Side-chain swaps in a nanobody against a bacterial DUF1653 domain-containing protein

The starting design is a 125-residue nanobody modelled against a bacterial DUF1653 domain-containing protein. Structures and reported effects on binding all come from computation, not experiment. Residues are numbered sequentially along each chain, without an antibody numbering scheme.

Target: MLKAGTYQHFKGNLYQVLHLARHSETEEYLVVYHPQANPTDIWVRPLSMFDETITREGKTFKRFTFIE

Starting nanobody: QVQLVESGGGLVQAGGSLRLSCAASGRTDSIYDMGWFRQAPGKEREFVAAIRLDFGLPYYADSVKGRFTISRDNAKNTVYLQMNSLKPEDTAVYYCAATEDPYKPFRRASSADYWGQGTQVTVSS

This is the structural model for those sequences.
């Protein structure tokens, strides 16, 4: 389940997840979030892409990992 | 394995209210949305209302907006359907349903992974 709170991108930057929304045309769930360093910079991303697993050099990890 | 058990159906006069409950048990951490479909005699099973469990985001069929309210308990394994201003057209078997799809709402019966046994709601004029 997605939680509101702090997530770490696999490159190390921190983000705050604020809400989950529905896309008005596709009905896909969208994550509403911002960089921790810039709270007014509000972004959306499909939950399927936010929840994405990344493979680099034979290693598999999540694009975003819940911290707190 | 998720089991869904409905309760709260019955007979009510037009303009009245009923509250349906659906309790989920088993691997409830694998379900993301829970909700209700209904089937009247001679009709297809149709979407009524559902809720995204983690953020509590409800969504409704147009025919019930403003009259029905879906909610969930704190444990996120029971959902309630408050049905107000009931009409004879609301007469149907109401089925609880749940999906394991984390990425989009389920509005079609084909997207549900689990079903309850159904509870009869009858609205007399």
């Amino acid at each position: 389940m997605l939680k509101a709170g702090t997530y770490q991108h696999f490159k190390g930057n921190l983000y705050q997840v604020l809400h989950l929304a529905r896309h008005s045309e596709t009905e896909e769930y969208l994550v509403v979030y911002h960089p921790q360093a810039n709270p007014t910079d509000i972004w959306v991303r499909p939950l399927s892409m936010f929840d994405e697993t990344i493979t680099r050099e034979g290693k598999t990890f999540k694009r975003f990992t819940f911290i707190e | 394995q998720v089991q869904l058990v409905e309760s709260g159906g019955g007979l009510v006069q037009a303009g009245g209210s009923l509250r349906l409950s659906c309790a989920a048990s088993g691997r409830t951490d694998s379900i993301y949305d829970m909700g209700w479909f209904r089937q009247a005699p001679g009709k297809e099973r149709e979407f009524v209302a559902a809720i995204r469990l983690d953020f509590g985001l409800p969504y409704y069929a147009d025919s019930v907006k403003g009259r029905f309210t879906i909610s969930r308990d704190n444990a996120k394994n029971t959902v309630y359907l408050q049905m107000n201003s009931l009409k004879p057209e609301d007469t149907a078997v109401y089925y609880c349903a749940a999906t394991e799809d984390p990425y989009k709402p389920f509005r079609r019966a084909s997207s549900a992974d689990y079903w309850g046994q159904g509870t009869q709601v009858t609205v007399s004029s």

In CDR1, Tyr32 rests against target Met1 and Asp33 hydrogen-bonds to target Tyr29. In CDR2, Arg52 lies across the target's strand residues Leu20 and Tyr29, while Leu53, Asp54, Phe55 and Leu57 cover the N-terminus and neighbouring strand. In CDR3, Tyr103 pairs backbones with target Tyr29 and reaches the helical residues Leu47, Ser48 and Asp51, while Pro105 and Arg107 meet target Glu27. Each mutant is built on, and compared with, the best design so far, called the current lead.

1. Y32T+R52L reduces predicted binding sharply. Tyr32 of CDR1 had covered target Met1, and Arg52 of CDR2 had spanned target Leu20 and Tyr29. Both replacements are shorter and may leave these surfaces exposed, but the mutant cannot be placed reliably and neither swap is isolated. The starting design remains the current lead.

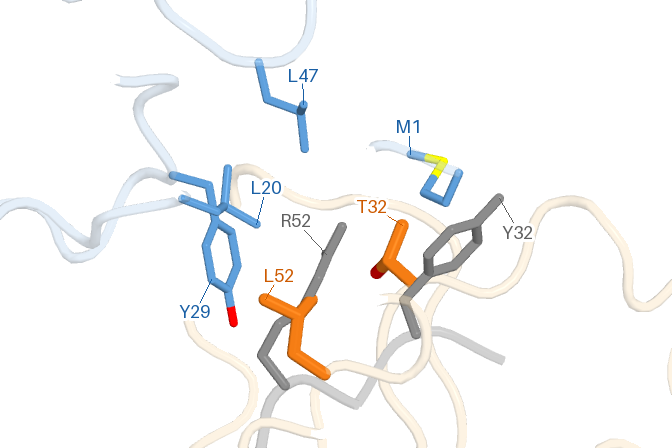
Y32T+R52L near target Met1, Leu20, Tyr29 and Leu47, with old side chains in gray, new ones in orange and target residues in blue. In every panel, a dashed line is a polar contact in that particular model; the description keeps to bonds found in a majority of the models.

2. With L57N+P105A, predicted binding is essentially unchanged. In CDR2, Asn57 trades hydrophobic contact with target Leu20 for a hydrogen bond to its backbone. In CDR3, Ala105 keeps proline's contacts with target Arg22 and Tyr29 and, having a free backbone NH, bonds to the backbone of target Glu27. Binder Tyr32 and Leu53 leave target Met1, so gains and losses may cancel. Neither swap is kept.

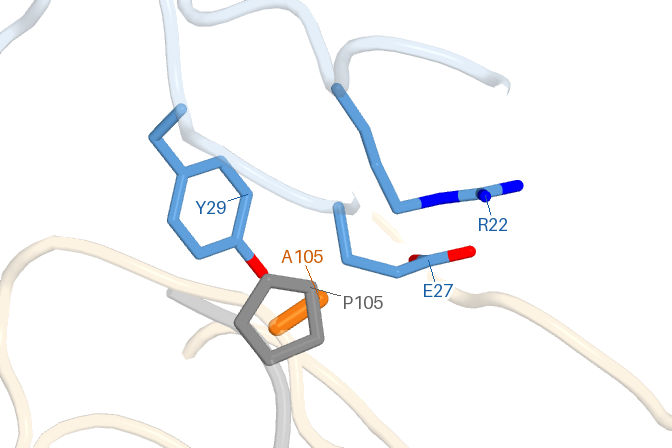
P105A beside target Arg22, Glu27 and Tyr29.

3. K104R is predicted to be neutral. This CDR3 lysine only grazes target Tyr29, and arginine extends that faint contact to Glu27 and Glu28 without forming a salt bridge. Binder Leu53 loses its contact with target Met1, and Tyr103 fits less closely against target Asp51. The current lead stands.

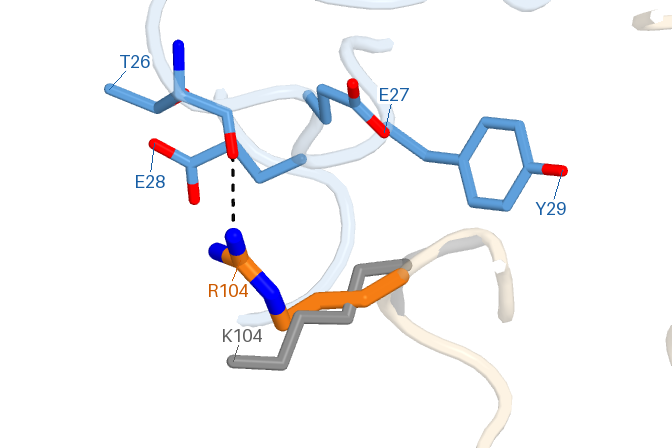
K104R with target Thr26, Glu27, Glu28 and Tyr29.

4. The predicted effect of L57Y is strongly negative. Leucine had rested on target Leu20, whereas the tyrosine mutant has no dependable placement. A large, rigid ring may be too much for this part of CDR2, and the swap is dropped.

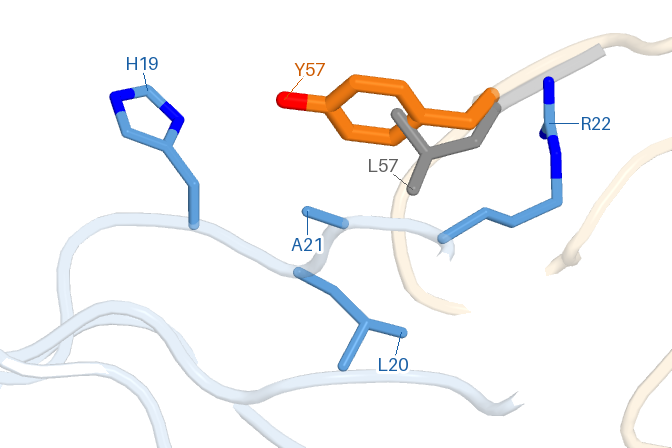
L57Y laid onto the earlier design's pose, near target His19, Leu20, Ala21 and Arg22.

5. P105Q ranks better. Glutamine retains proline's contacts with target Arg22, Glu27 and Tyr29, and adds hydrogen bonds to Arg22 and to the backbone of His23, Thr26, Glu27 and Glu28. Alanine also made the Glu27 backbone bond, so the advantage probably lies in an amide long enough to reach the loop's other polar groups. Elsewhere, binder Tyr59 bonds to target Tyr29, and Lys104 and Arg108 meet target Glu27 as Arg107 loses its salt bridge there. This mutant becomes the current lead.

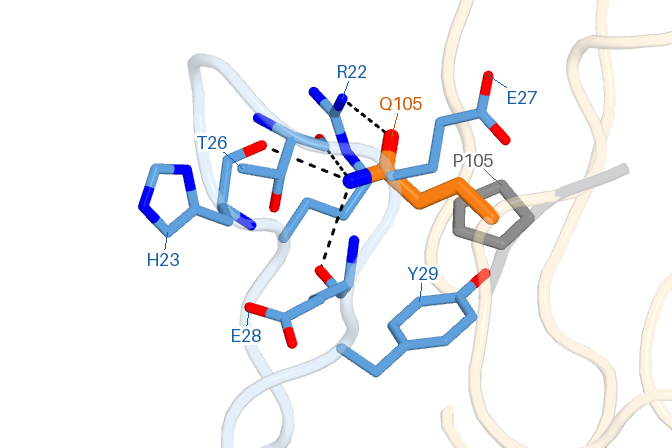
P105Q among target Arg22, His23, Thr26, Glu27, Glu28 and Tyr29.

6. R52N is predicted to be highly deleterious. The long CDR2 arginine had lain over target Leu20 and Tyr29, and with asparagine the model finds no trustworthy arrangement. This lone swap shows that the position matters, perhaps because a short amide cannot cover both residues. Arg52 stays.

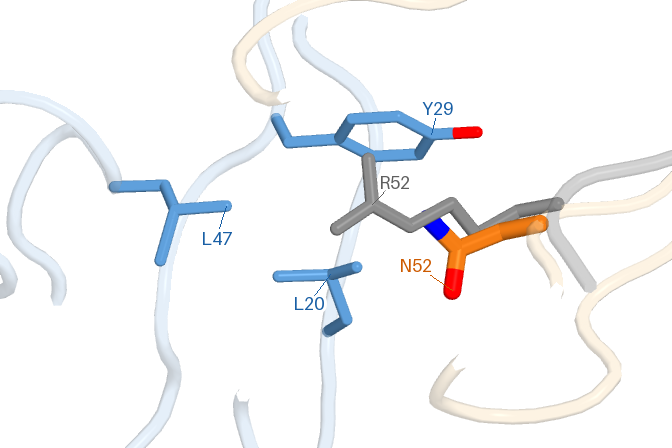
R52N near target Leu20, Tyr29 and Leu47.

7. R52T+P102G ranks far worse, and its position on the target is uncertain. Threonine lacks the reach of Arg52 across target Leu20 and Tyr29. Pro102 only brushed target Tyr29 and Leu47, although glycine could loosen CDR3. The loss of arginine may suffice to explain the result, and both swaps are discarded.

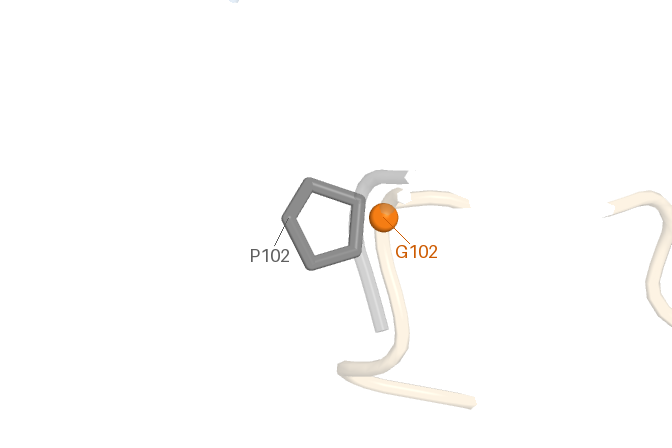
P102G laid onto the earlier design's pose, with no target residue close enough to be drawn.

8. Predicted binding is improved by L57I+K104R. In the current lead, Leu57 touches target Arg22, and isoleucine contacts both Leu20 and Arg22. Lys104 lay against target Glu27, whereas arginine hydrogen-bonds to the backbone of target Thr26, a contact that binder Gln105 gives up. Branched hydrocarbon plausibly suits the strand, and guanidinium the loop backbone. K104R alone was neutral before Gln105 was present, so the credit cannot be divided. Both swaps enter the current lead.

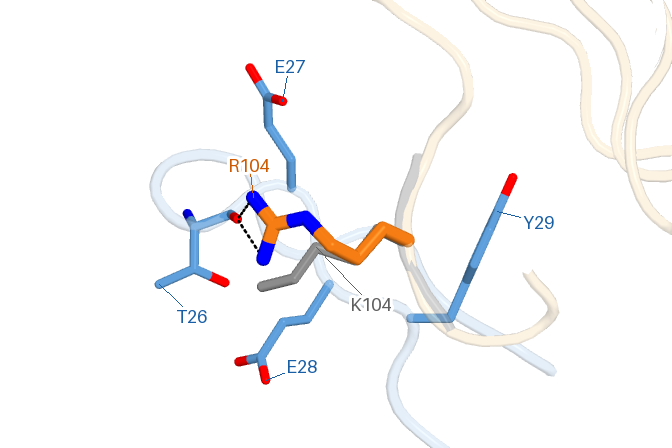
K104R alongside target Thr26, Glu27, Glu28 and Tyr29.

9. D54S has a large negative predicted effect. This CDR2 aspartate had touched target Met1 and hydrogen-bonded to the backbone of target Leu2, and the serine mutant has no reliable pose. A short, neutral hydroxyl may be a poor substitute for a carboxylate in holding the loop beside the target's N-terminus. Asp54 is retained.

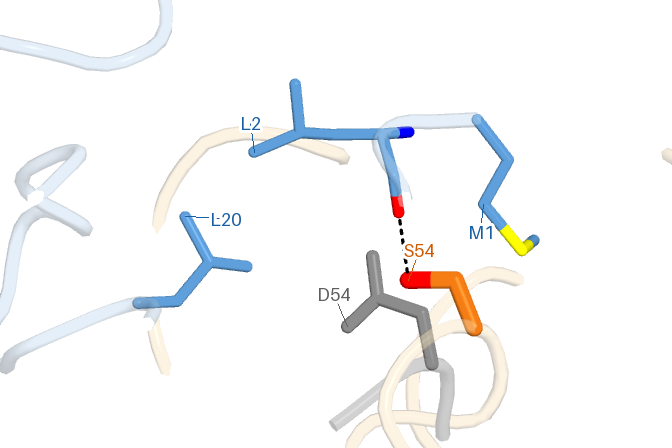
D54S near target Met1, Leu2 and Leu20.

10. L53W+Y103K greatly reduces predicted binding, leaving no credible model of the complex. Leu53 made only glancing contact with target Met1, but Tyr103 lay against target Leu47, Ser48 and Asp51 and hydrogen-bonded to Asp51. Lysine could complement that acid, yet lacks the ring's broad surface. Tryptophan's bulk in CDR2 could also be responsible, and neither swap is carried forward.

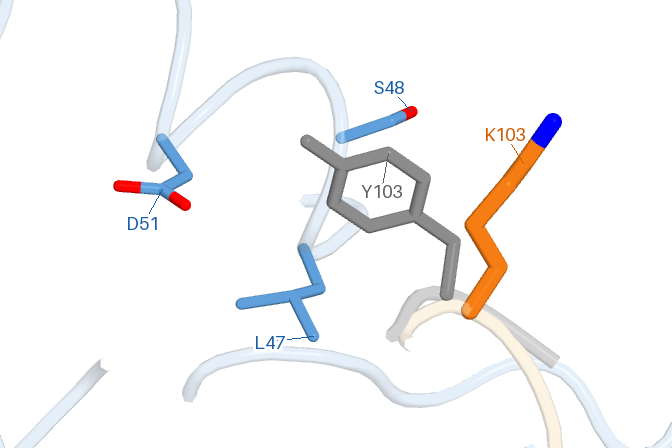
Y103K with target Leu47, Ser48 and Asp51.

11. D33L ranks much worse. The CDR1 aspartate had both touched and hydrogen-bonded to target Tyr29, whereas leucine hardly reaches it. Binder Asp54, Ile57 and Tyr59 also lose contacts, with target Leu2, Arg22 and Tyr29 respectively. New polar contacts from CDR3, including a salt bridge between Arg107 and target Glu27, do not compensate. The tyrosine appears to need a polar partner here, and the current lead keeps Asp33.

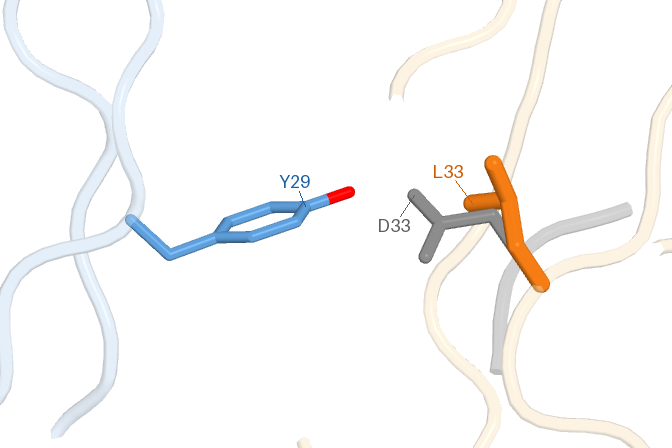
D33L beside target Tyr29.

12. For R52Q+L53W, the predicted effect is severely negative and the pose is unresolved. Glutamine is shorter than the arginine that covered target Leu20 and Tyr29, and is uncharged, while tryptophan adds bulk where leucine skimmed target Met1. L53W appears only in pairs, so its own effect is unknown. The current lead is unaltered.

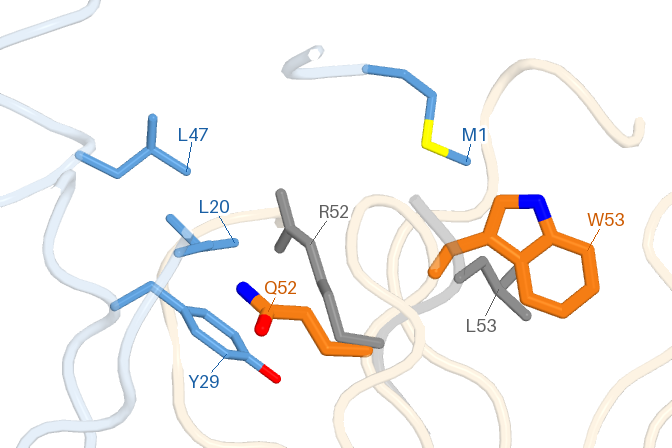
R52Q+L53W laid onto the earlier design's pose, near target Met1, Leu20, Tyr29 and Leu47.

13. R104A is predicted to be strongly deleterious. Arginine's hydrogen bond to the backbone of target Thr26 disappears, and alanine makes only faint contact with target Glu27, Glu28 and Tyr29. Binder Tyr59 also loses its bond to target Tyr29, while Ile57 gains contact with target His19. Since lysine and arginine both serve in leading designs, a long, basic side chain seems to suit this acidic loop. Arg104 remains.

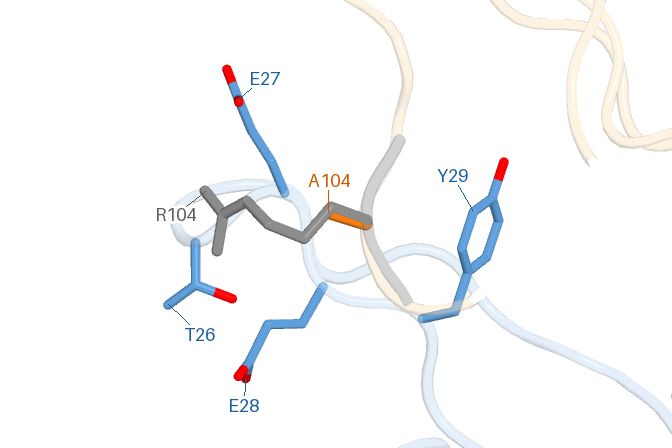
R104A facing target Thr26, Glu27, Glu28 and Tyr29.

14. F55W improves predicted binding. In CDR2, tryptophan preserves phenylalanine's contacts with target Leu2, Lys3, Ala4, His19 and Leu20, extends to Leu18, and hydrogen-bonds to the Leu2 backbone. A broader ring with an NH donor plausibly suits this mix of hydrophobic surface and exposed backbone. The gain comes even though binder Asp54 and Tyr59 lose their bonds to target Leu2 and Tyr29, so those bonds alone may not explain the earlier setbacks. The mutant becomes the current lead.

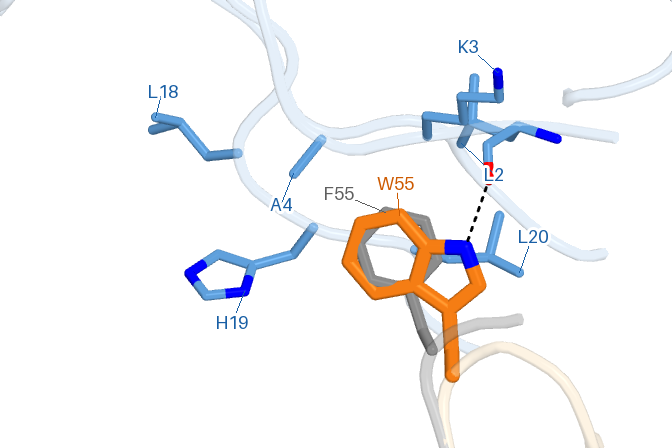
F55W against target Leu2, Lys3, Ala4, Leu18, His19 and Leu20.

15. R52N, now in the presence of Trp55, ranks far worse. This time the complex can be modelled: asparagine still touches target Tyr29 but loses arginine's contact with target Leu20. Binder Gln105 and Arg108 also lose contacts, with target Glu28 and Glu27 respectively. This supports the inference that position 52 needs reach, though charge may matter too. The swap is rejected.

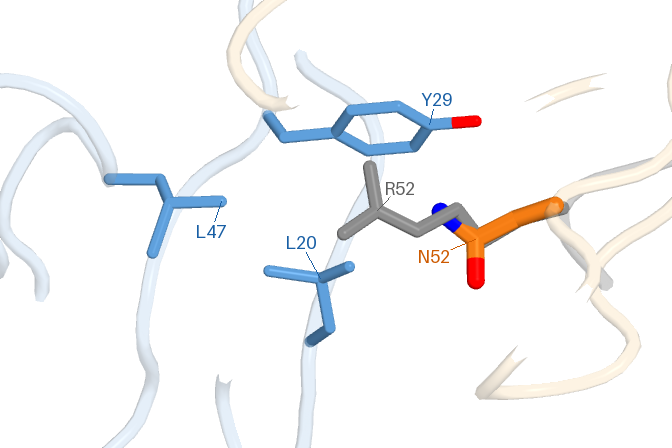
R52N with target Leu20, Tyr29 and Leu47.

16. I57L+E100R leaves predicted binding about the same. Leucine keeps isoleucine's contact with target Leu20 but not with Arg22, and CDR3 position 100 has no persistent target contact as either glutamate or arginine. Unless the swaps offset each other, the choice between leucine and isoleucine matters little. Neither is adopted.

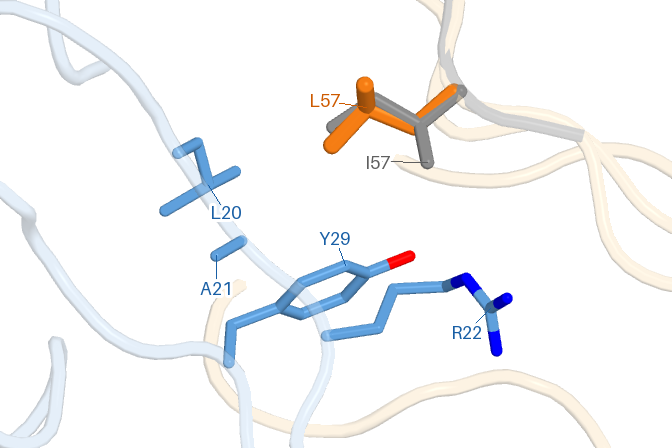
I57L near target Leu20, Ala21, Arg22 and Tyr29.

The best design overall is the mutant from paragraph 14, which carries F55W+L57I+K104R+P105Q. It ranks far better than the start, and its interface is predicted with confidence.

Final nanobody: QVQLVESGGGLVQAGGSLRLSCAASGRTDSIYDMGWFRQAPGKEREFVAAIRLDWGIPYYADSVKGRFTISRDNAKNTVYLQMNSLKPEDTAVYYCAATEDPYRQFRRASSADYWGQGTQVTVSS

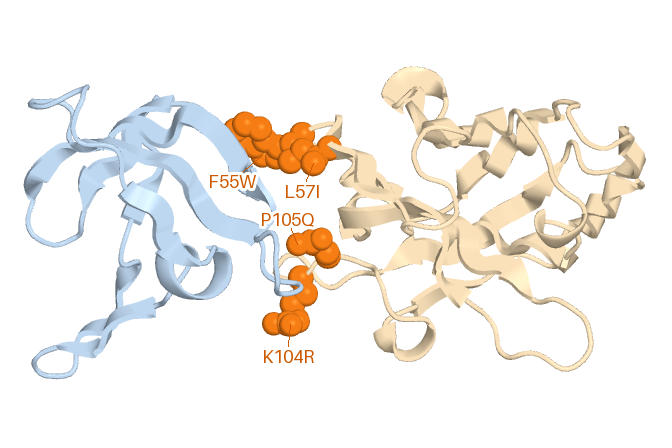
The whole final complex, with the target in pale blue, the binder in pale orange and side chains that differ from the start as orange spheres.

The predictions favor a binder that holds target Leu20 and Tyr29 while engaging the N-terminus and the loop around Glu27. At the centre, they favor the long Arg52 across both residues and the polar Asp33 bonded to Tyr29. Toward the target's N-terminus, they favor tryptophan at binder position 55, with Asp54 retained and a moderately sized residue such as isoleucine at 57. The target's acidic loop is best served by glutamine at 105, which bonds to its backbone, and by a long basic residue at 104; in the final model, binder Arg104 and Arg108 form salt bridges with target Glu27. Binder Tyr103 covers the target's helical patch and seems worth keeping, although its replacement was never isolated. The changes to avoid, on these predictions, are shortening Arg52, placing leucine at 33, trimming position 54 to serine or 104 to alanine, and putting tyrosine at 57.